# Nanobody substitutions against a terminase small subunit

The target was the terminase small subunit of *Magnetospirillum fulvum*, possibly a single domain of it: MGTVNASQEPGREEIESALAEASRIKQDTLSFMQAAEKADNVFIRRNEGKPEGYTETPYGAALVGARESVDRLMIVISSLTRLQRSHATMFAADFRELLREIERARVTLAGLGTPPDSEDDDDEEED

The starting nanobody, numbered sequentially along its chain, was: EVQLVESGGGLVQAGGSLRLSCVASGIIFSENIMAWYRQPPGNERDWVATIYRSTTLYADSVKGRFTVSRDNAKNTLYLQMNSLEPEDTATYYCWDGDNDIWGQGTLVTVSS

Backbone model:
């Protein structure tokens, strides 16, 4: 079994590892989105009817980015799952592209920061 | 019953363009992961492009030249192929990732 496979297929352990990593990042991103959507809904309620209004919610832009990342991960997971079943082939360059998308998603997740599920609002203390 | 029917293949000169269509029936098209694959003569099927909602990914070999898109009102998946090269010669297949169903394929031949 040669160690250099310039052929069209990544190894099975590489596929399994990539699939597991993509799945973990997707789940964590979805968890952030759930908390962020809740926080945005609270913001909307608190600002309903105010004359100054607002143009964005606190997490609106982050939610767009997170959704896009999840959608890309759905494609990555589908492609890796297909490859794992050996129903189609994928060149090493194409597999590397899927890995790059996983890394992009990891960076996006890290940039989202701490989920907004703070039970204690920062203004719980009164003057 | 889910069915996929590809069309739009043919003979084209290098540098030319073609648009492939894949009409889906029996599914709610807008939420499925849909893809194009191709099988060059004497070879296995290679991934080309995948679309999920408005998000797309492409194989490195076609990036910048091919565009996958869909029209949900017509249940139709498209592959716009520009700057075609002889290496793009293949039977192109539409794949529904949610149902694991393939179309019958449409042949694209790119002559030099």
């Amino acid at each position: 079994m040669g160690t250099v496979n310039a052929s069209q297929e990544p190894g099975r352990e590489e596929i399994e590892s990539a699939l597991a990593e993509a799945s973990r990042i997707k789940q964590d991103t979805l968890s952030f989105m759930q908390a962020a959507e809740k926080a945005d809904n609270v913001f909307i309620r608190r600002n309903e009817g105010k004359p100054e209004g607002y143009t964005e919610t606190p997490y609106g832009a982050a939610l767009v980015g997170a959704r896009e990342s999840v959608d890309r991960l759905m494609i990555v997971i589908s492609s890796l799952t297909r490859l794992q079943r050996s129903h189609a082939t994928m060149f090493a360059a194409d597999f590397r592209e899927l890995l790059r998308e996983i890394e992009r998603a990891r960076v996006t997740l890290a940039g989202l920061g701490t989920p907004p599920d703070s039970e204690d609002d920062d203004d719980e203390e009164e003057d | 019953e889910v069915q996929l029917v590809e069309s739009g293949g043919g003979l084209v000169q290098a540098g030319g363009s073609l648009r492939l269509s894949c009409v889906a029936s029996g599914i709610i098209f807008s939420e499925n992961i849909m893809a194009w694959y191709r099988q060059p003569p004497g070879n296995e099927r290679d991934w080309v492009a995948t679309i999920y909602r408005s998000t797309t990914l492409y194989a490195d070999s076609v990036k910048g030249r091919f565009t996958v898109s869909r029209d949900n009102a017509k249940n139709t998946l498209y592959l716009q192929m520009n700057s075609l090269e002889p290496e793009d010669t293949a039977t192109y297949y539409c794949w529904d990732g949610d149902n694991d169903i393939w179309g019958q394929g449409t042949l694209v031949t790119v002559s030099s």

All structures and outcomes described here were computed, not measured.

## Step 1: Leu57→Glu + Tyr58→Leu

In the nanobody's CDR2, Leu57 rested against target Ile75 and Glu101, while Tyr58 made no consistent contact. With Leu57→Glu + Tyr58→Leu, predicted binding weakened sharply relative to the starting design, which remained the reference. No reliable binding arrangement emerged. A carboxylate may have been unwelcome beside a hydrocarbon side chain and another acid, although the two substitutions could not be separated.

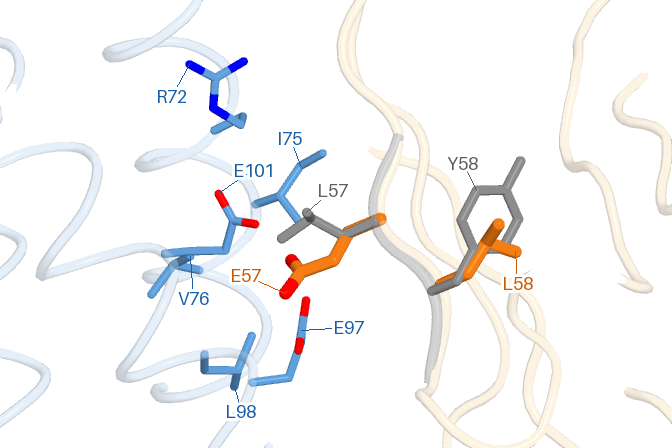
Leu57→Glu + Tyr58→Leu is shown near target Ile75 and Glu101, with old side chains gray, new ones orange and target residues blue. Throughout, dashed lines are the polar contacts of just the one model drawn; the text goes by what most predictions agree on, which may be fewer bonds.

## Step 2: Tyr52→Asn + Thr55→Ile

Tyr52 in CDR2 lay against target Asp71, Met74 and Ile75, and nearby Thr55 met target Asp71, Arg72 and Ile75. The double variant behaved in the model as a severely compromised binder and could not be placed with confidence. Losing the broad aromatic ring, enlarging position 55, or both may have spoiled the fit to this helix.

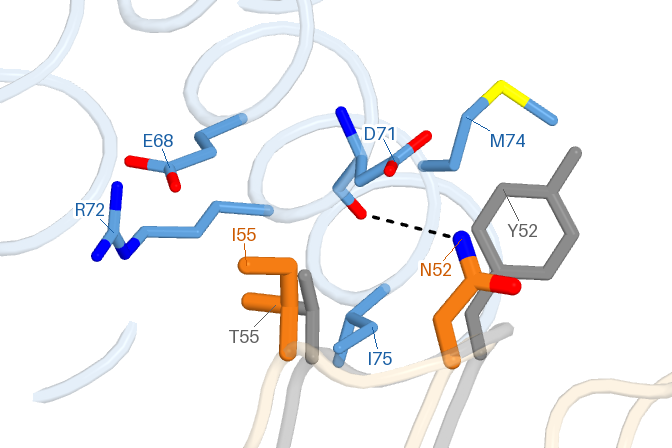
Tyr52→Asn + Thr55→Ile is shown with target Asp71, Arg72, Met74 and Ile75.

## Step 3: Ile51→Thr + Asp100→Glu

Ile51 in CDR2 only grazed target Ile75, while Asp100 in CDR3 formed a salt bridge with target Arg82. Modelled in complex, the Ile51→Thr + Asp100→Glu variant was seemingly a stronger binder, and it became the reference.

Thr51 remained peripheral, but Glu100, one methylene longer than aspartate, paired with target Arg85 instead. Elsewhere in the nanobody, Trp47 gained a backbone hydrogen bond with target Thr89, Thr50 gained a hydrogen bond to target Ser79, and Thr55 lost contact with target Asp71. The longer acid may have allowed better seating, though neither substitution could be credited alone.

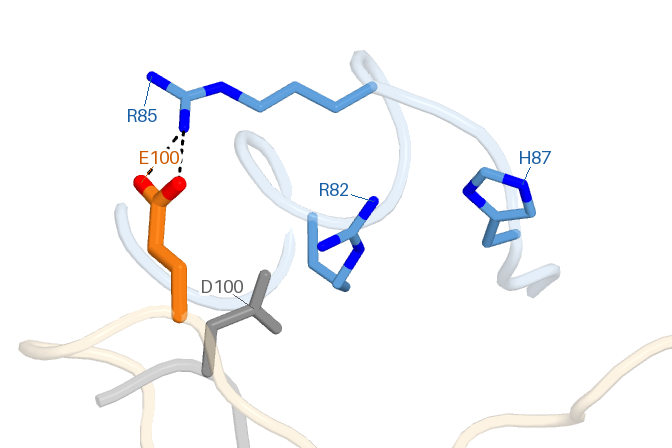
Asp100→Glu is shown with target Arg82, Arg85 and His87.

## Step 4: Ile33→Leu

Ile33 in CDR1 sat against target Met74 and Ser78. With Ile33→Leu, binding was predicted to weaken. Leu33 kept only the Ser78 contact. Nanobody Asp60 picked up target Ala93, but framework residues Tyr37, Glu44 and Arg45 lost contacts with the target loop at Ala88 and Thr89. Moving the side chain's branch point outward may have altered how the whole nanobody sat.

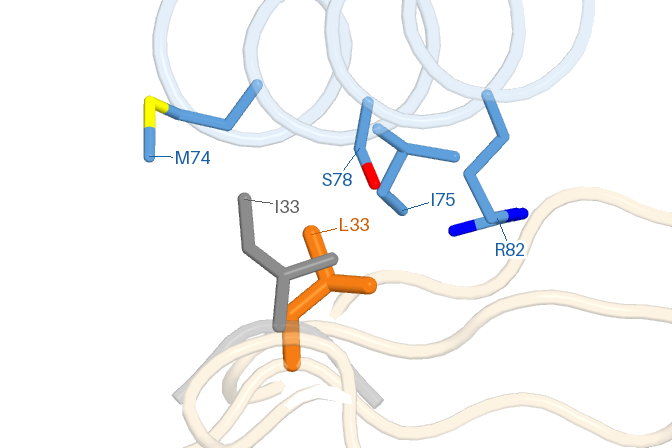
Ile33→Leu is shown with target Met74, Ile75 and Ser78.

## Step 5: Leu57→Met

Leu57 of the reference still contacted target Ile75 and Glu101. Variant Leu57→Met behaved computationally as a much poorer binder. Methionine retained both partners and reached target Val76, but the nanobody shifted. Although its Asp60 gained a salt bridge with target Arg100, its Arg45 lost backbone hydrogen bonds to target Thr89 and its Tyr37 left target Ala88. Extra local contact apparently came at the expense of the grip on the loop.

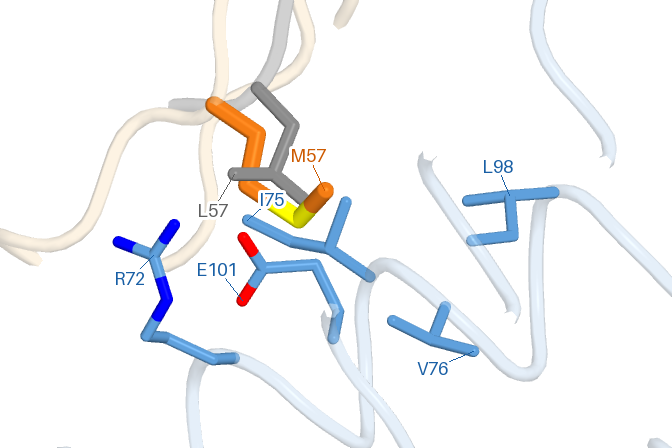
Leu57→Met is shown with target Ile75, Val76 and Glu101.

## Step 6: Thr55→Lys + Glu100→Tyr

Nanobody Thr55 touched target Arg72 and Ile75, and Glu100 paired with target Arg85. The modelled double variant appeared to be a far weaker binder, with no dependable placement. Lysine would have brought positive charge near Arg72, while tyrosine removed the charge complementing Arg85. Either could have contributed.

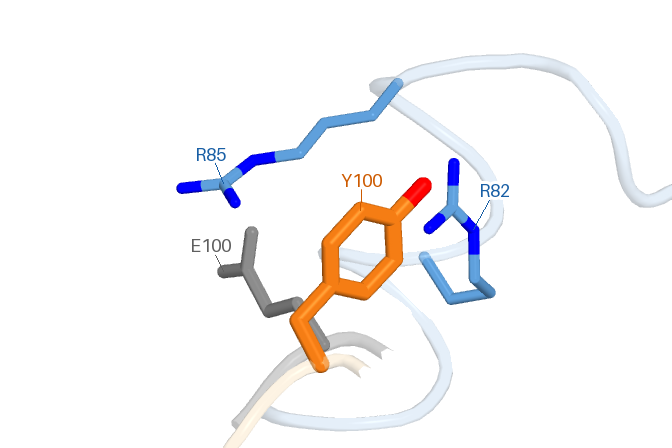
Glu100→Tyr is shown with target Arg82 and Arg85.

## Step 7: Arg53→Tyr + Glu100→Asp

Both residues formed salt bridges, Arg53 in CDR2 with target Asp71 and Glu100 with target Arg85. With Arg53→Tyr + Glu100→Asp, predicted binding fell steeply. Tyr53 scarcely reached Asp71, Asp100 returned to target Arg82, and nanobody Thr50 lost its hydrogen bond to target Ser79. The loss of one ion pair and the relocation of another probably shared the blame, in unknown proportions.

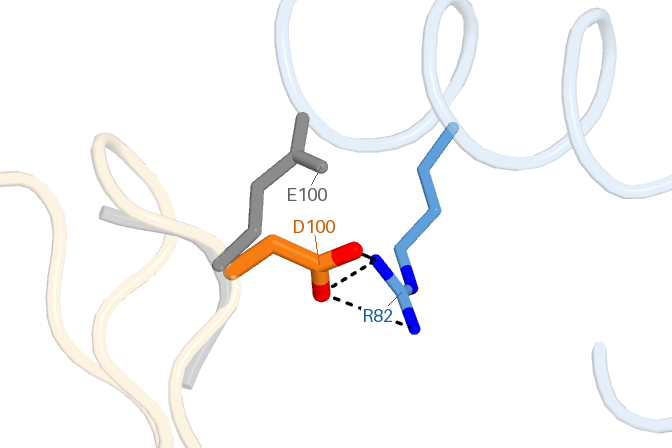
Glu100→Asp is shown with target Arg82.

## Step 8: Thr50→Trp

Thr50 in CDR2 contacted target Ile75 and hydrogen-bonded to target Ser79. Variant Thr50→Trp behaved as a compromised binder in the prediction. The indole spread across target Ile75, Ser78, Ser79 and Phe91, but the hydrogen bond disappeared and the nanobody moved. Despite some new framework contacts, its Ile33 lost target Met74 and Ser78, and its Tyr37 lost target Arg82. The large ring seemed to displace neighbouring contacts as it made its own.

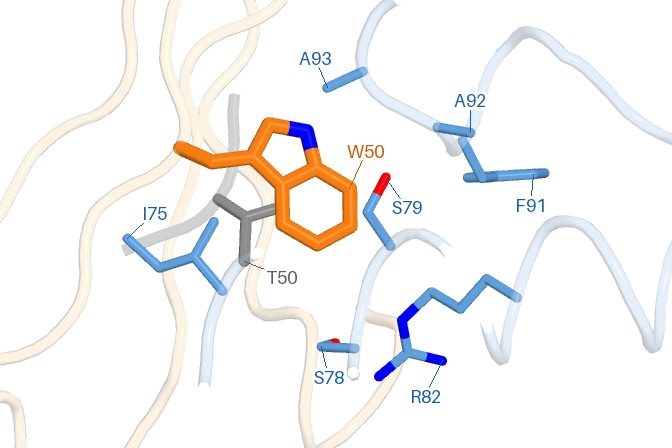
Thr50→Trp is shown with target Ile75, Ser78, Ser79 and Phe91.

## Step 9: Leu57→Lys + Ala59→Tyr

In CDR2, Leu57 leaned on target Ile75 and Glu101, and Ala59 brushed target Asp94. Modelled with the target, the double variant was seemingly a much weaker binder. It adopted a different orientation, with Lys57 against target His87, Ala88 and Thr89 and no persistent partner for Tyr59. Lysine might have been expected to pair with Glu101, but charge complementarity evidently did not preserve the arrangement in this combination.

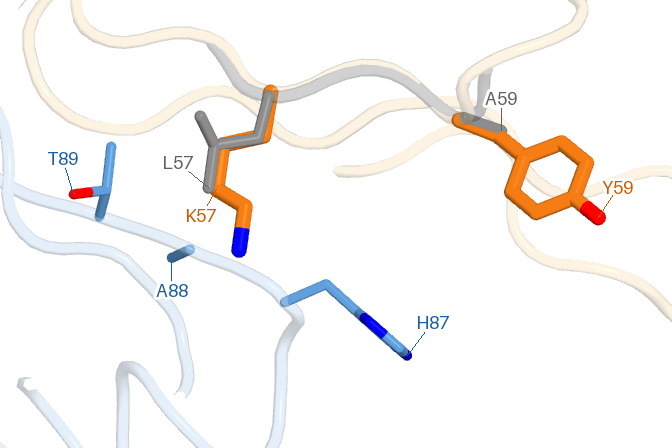
Leu57→Lys + Ala59→Tyr is shown with target His87, Ala88 and Thr89.

## Step 10: Ile33→Leu + Leu57→Met

Nanobody Ile33 met target Met74 and Ser78, while Leu57 met target Ile75 and Glu101. With both replaced, computed binding weakened greatly. Met57 kept the leucine's partners, but Leu33 moved onto Ile75 as the nanobody shifted. Its Tyr37 exchanged target Arg82 and Ala88 for Met90 and Phe91, and its Glu44 left target Thr89. Each substitution had disturbed the loop contacts alone, and neither appeared to compensate for the other.

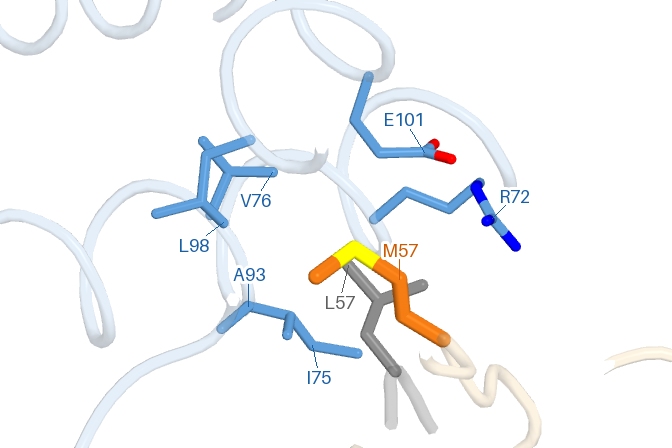
Leu57→Met is shown with target Ile75, Val76 and Glu101.

## Step 11: Thr55→Leu

Thr55 in CDR2 lay beside target Arg72 and Ile75. Variant Thr55→Leu behaved in the model as a badly compromised binder, and no convincing complex formed. Together with the earlier paired changes to isoleucine and lysine, this suggested that the site needed threonine's small size, its hydroxyl, or both.

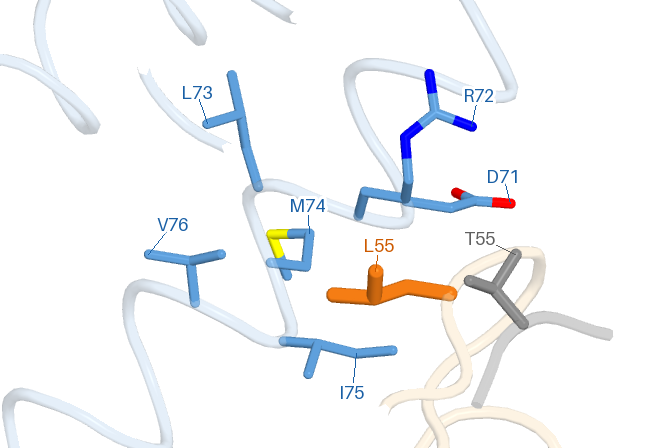
Thr55→Leu is shown with target Asp71, Arg72 and Ile75.

## Step 12: Arg53→Thr

Nanobody Arg53 formed an ion pair with target Asp71. The modelled Arg53→Thr variant appeared to bind more weakly. Threonine still hydrogen-bonded to Asp71, while nanobody Arg45 lost one backbone hydrogen bond to target Thr89. A short, neutral donor was apparently an incomplete substitute for the long, charged side chain.

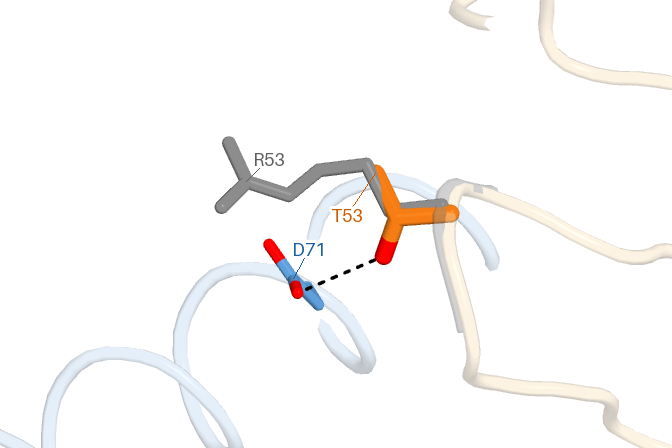
Arg53→Thr is shown with target Asp71.

## Step 13: Gly97→Leu + Glu100→Asp

In CDR3, Gly97 made marginal contact with target Ser78, and Glu100 paired with target Arg85. With Gly97→Leu + Glu100→Asp, predicted binding dropped substantially. Leu97 only skimmed target Ser78, Ser79 and Arg82, and Asp100 again paired with Arg82. The nanobody shifted, losing contacts with target Ser78, Ala88 and Thr89 through its Ile33, Tyr37 and Glu44. Added bulk, lost glycine flexibility or the shorter acid could each have been responsible.

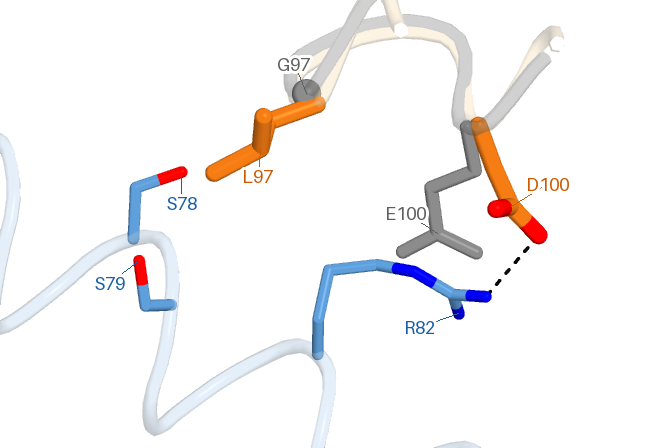
Gly97→Leu + Glu100→Asp is shown with target Ser78, Ser79 and Arg82.

## Step 14: Leu57→Trp

Nanobody Leu57 occupied the space by target Ile75 and Glu101. Variant Leu57→Trp behaved computationally as a far poorer binder and found no trustworthy position on the target. The rigid indole was probably too large for a site where even methionine had shifted the nanobody.

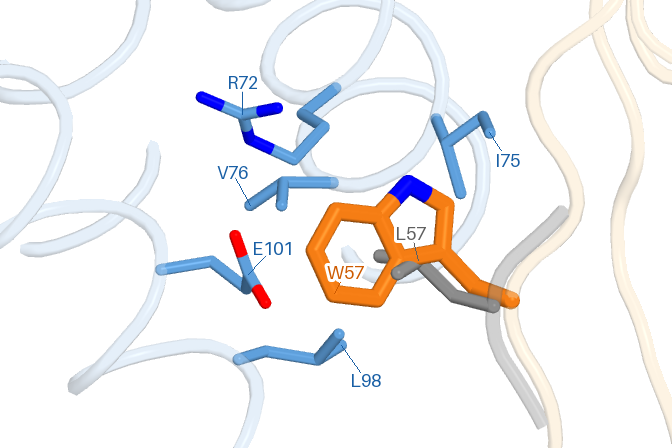
Leu57→Trp is shown with target Ile75, Val76, Leu98 and Glu101.

## Step 15: Leu57→Ser

Serine replaced the same CDR2 leucine beside target Ile75 and Glu101. Modelled in complex, this variant was seemingly a much weaker binder. The nanobody docked differently, with Ser57 hydrogen-bonded to the backbone of target His87. A small polar group presumably offered too little nonpolar surface to hold CDR2 against Ile75.

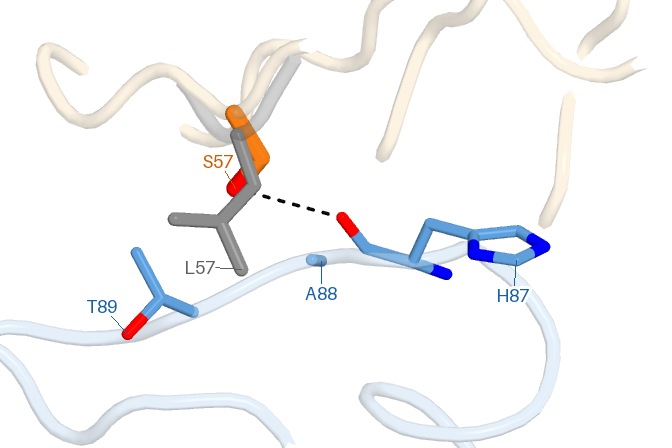
Leu57→Ser is shown with target His87, Ala88 and Thr89.

## Step 16: Tyr52→Phe + Leu57→Pro

Nanobody Tyr52 covered target Asp71, Met74 and Ile75, and Leu57 adjoined target Ile75 and Glu101. With Tyr52→Phe + Leu57→Pro, predicted binding deteriorated severely, and the geometry of the complex became uncertain. Proline removed leucine's reach and may have distorted the backbone, so little could be inferred about the missing tyrosine hydroxyl.

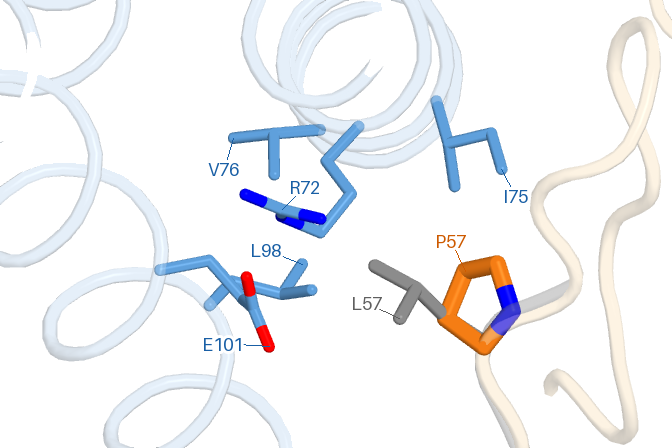
Leu57→Pro is shown with target Ile75, Val76 and Glu101.

## Step 17: Ile33→Val

Ile33 in CDR1 touched target Met74 and Ser78. Variant Ile33→Val behaved in the model as an improved binder and became the reference. Valine kept Ser78 and gave up Met74, as leucine had, but left the framework contacts intact. The contacts alone did not explain the gain. Possibly a smaller side chain that retained isoleucine's β-branching fitted more comfortably against the helix.

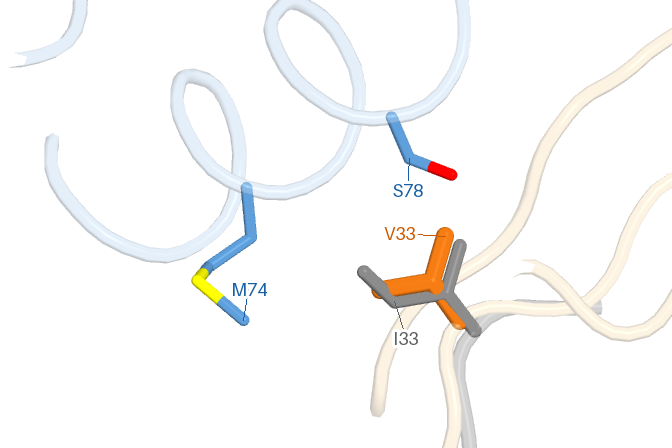
Ile33→Val is shown with target Met74 and Ser78.

## Step 18: Tyr52→His

Tyr52 in CDR2 spanned target Asp71, Met74 and Ile75. The modelled Tyr52→His variant appeared to bind far more weakly than the new reference. Histidine kept Met74 and Ile75 but lost Asp71. Nanobody Trp47 also lost its backbone hydrogen bond with target Thr89, although Lys63 gained a salt bridge with target Glu97. The smaller, more polar ring probably covered the helix less effectively.

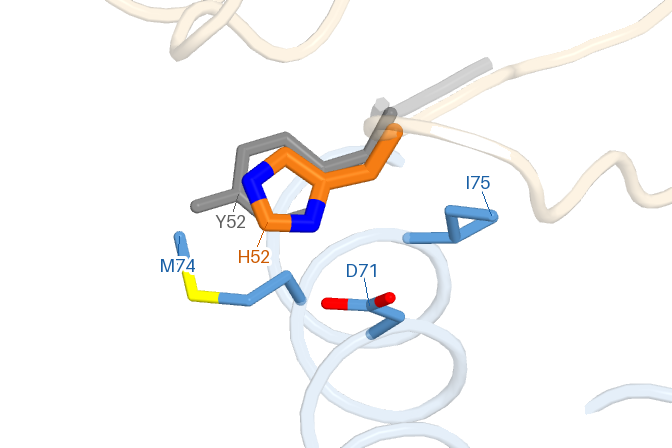
Tyr52→His is shown with target Asp71, Met74 and Ile75.

## Step 19: Thr56→Val + Leu57→Asn

In CDR2, Thr56 lightly touched target Ile75, while Leu57 lay against target Ile75 and Glu101. With Thr56→Val + Leu57→Asn, binding was predicted to weaken drastically, and no reliable complex resulted. Asparagine resembles leucine in outline but is polar, making it the likelier cause, though an effect of valine could not be excluded.

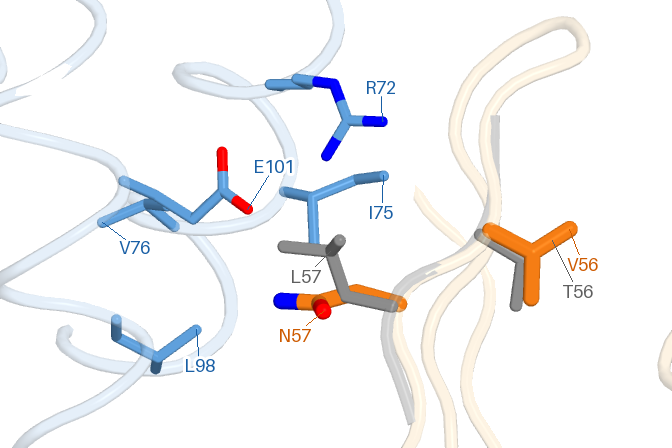
Thr56→Val + Leu57→Asn is shown with target Ile75, Val76 and Glu101.

## The resulting design

The best design came from step 17 and carried Ile33→Val + Ile51→Thr + Asp100→Glu. It had a confidently modelled interface and was predicted to bind far better than the starting nanobody.

Its sequence was: EVQLVESGGGLVQAGGSLRLSCVASGIIFSENVMAWYRQPPGNERDWVATTYRSTTLYADSVKGRFTVSRDNAKNTLYLQMNSLEPEDTATYYCWDGDNEIWGQGTLVTVSS

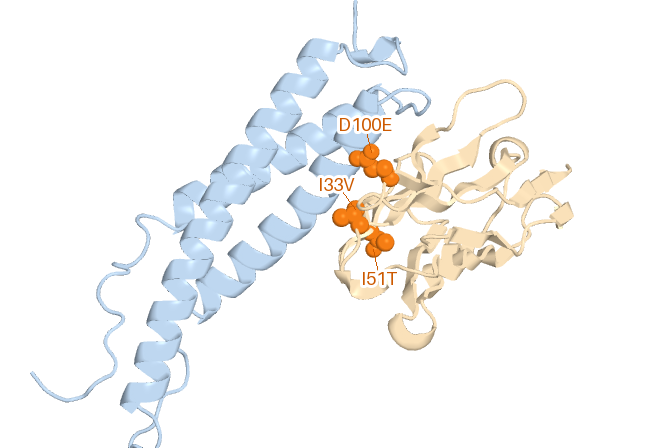
The final complex is shown with the target pale blue, the nanobody pale orange and the side chains of Val33, Thr51 and Glu100 as orange spheres.

## What the predictions favored

The predictions favored a close fit around target Ile75, which nanobody Thr50, Tyr52, Thr55 and Leu57 all contacted. Position 57 called for leucine's nonpolar surface and shape, since every variant that replaced it fared much worse. Position 52 favored the full tyrosine ring, positions 50 and 55 small, hydroxyl-bearing threonines, and position 33 a compact valine against target Ser78.

Complementary charges flanked this patch. Nanobody Arg53 paired with target Asp71, and Glu100 with target Arg85, although the advantage of glutamate over aspartate was never isolated. Nanobody Tyr37, Trp95 and Trp102 surrounded target Arg82, while framework residues 44 to 47 held the loop at target Thr89, largely through hydrogen bonds. These aromatic and framework residues were never varied, but contacts with the loop were repeatedly lost in variants predicted to be weaker.

The changes to avoid were added bulk at nanobody positions 50, 55 and 57, a smaller polar residue at 52 or 57, leucine at 33, and loss of the charge at 53. In these models, extra contacts from a new side chain did not pay when they unseated the rest of the interface.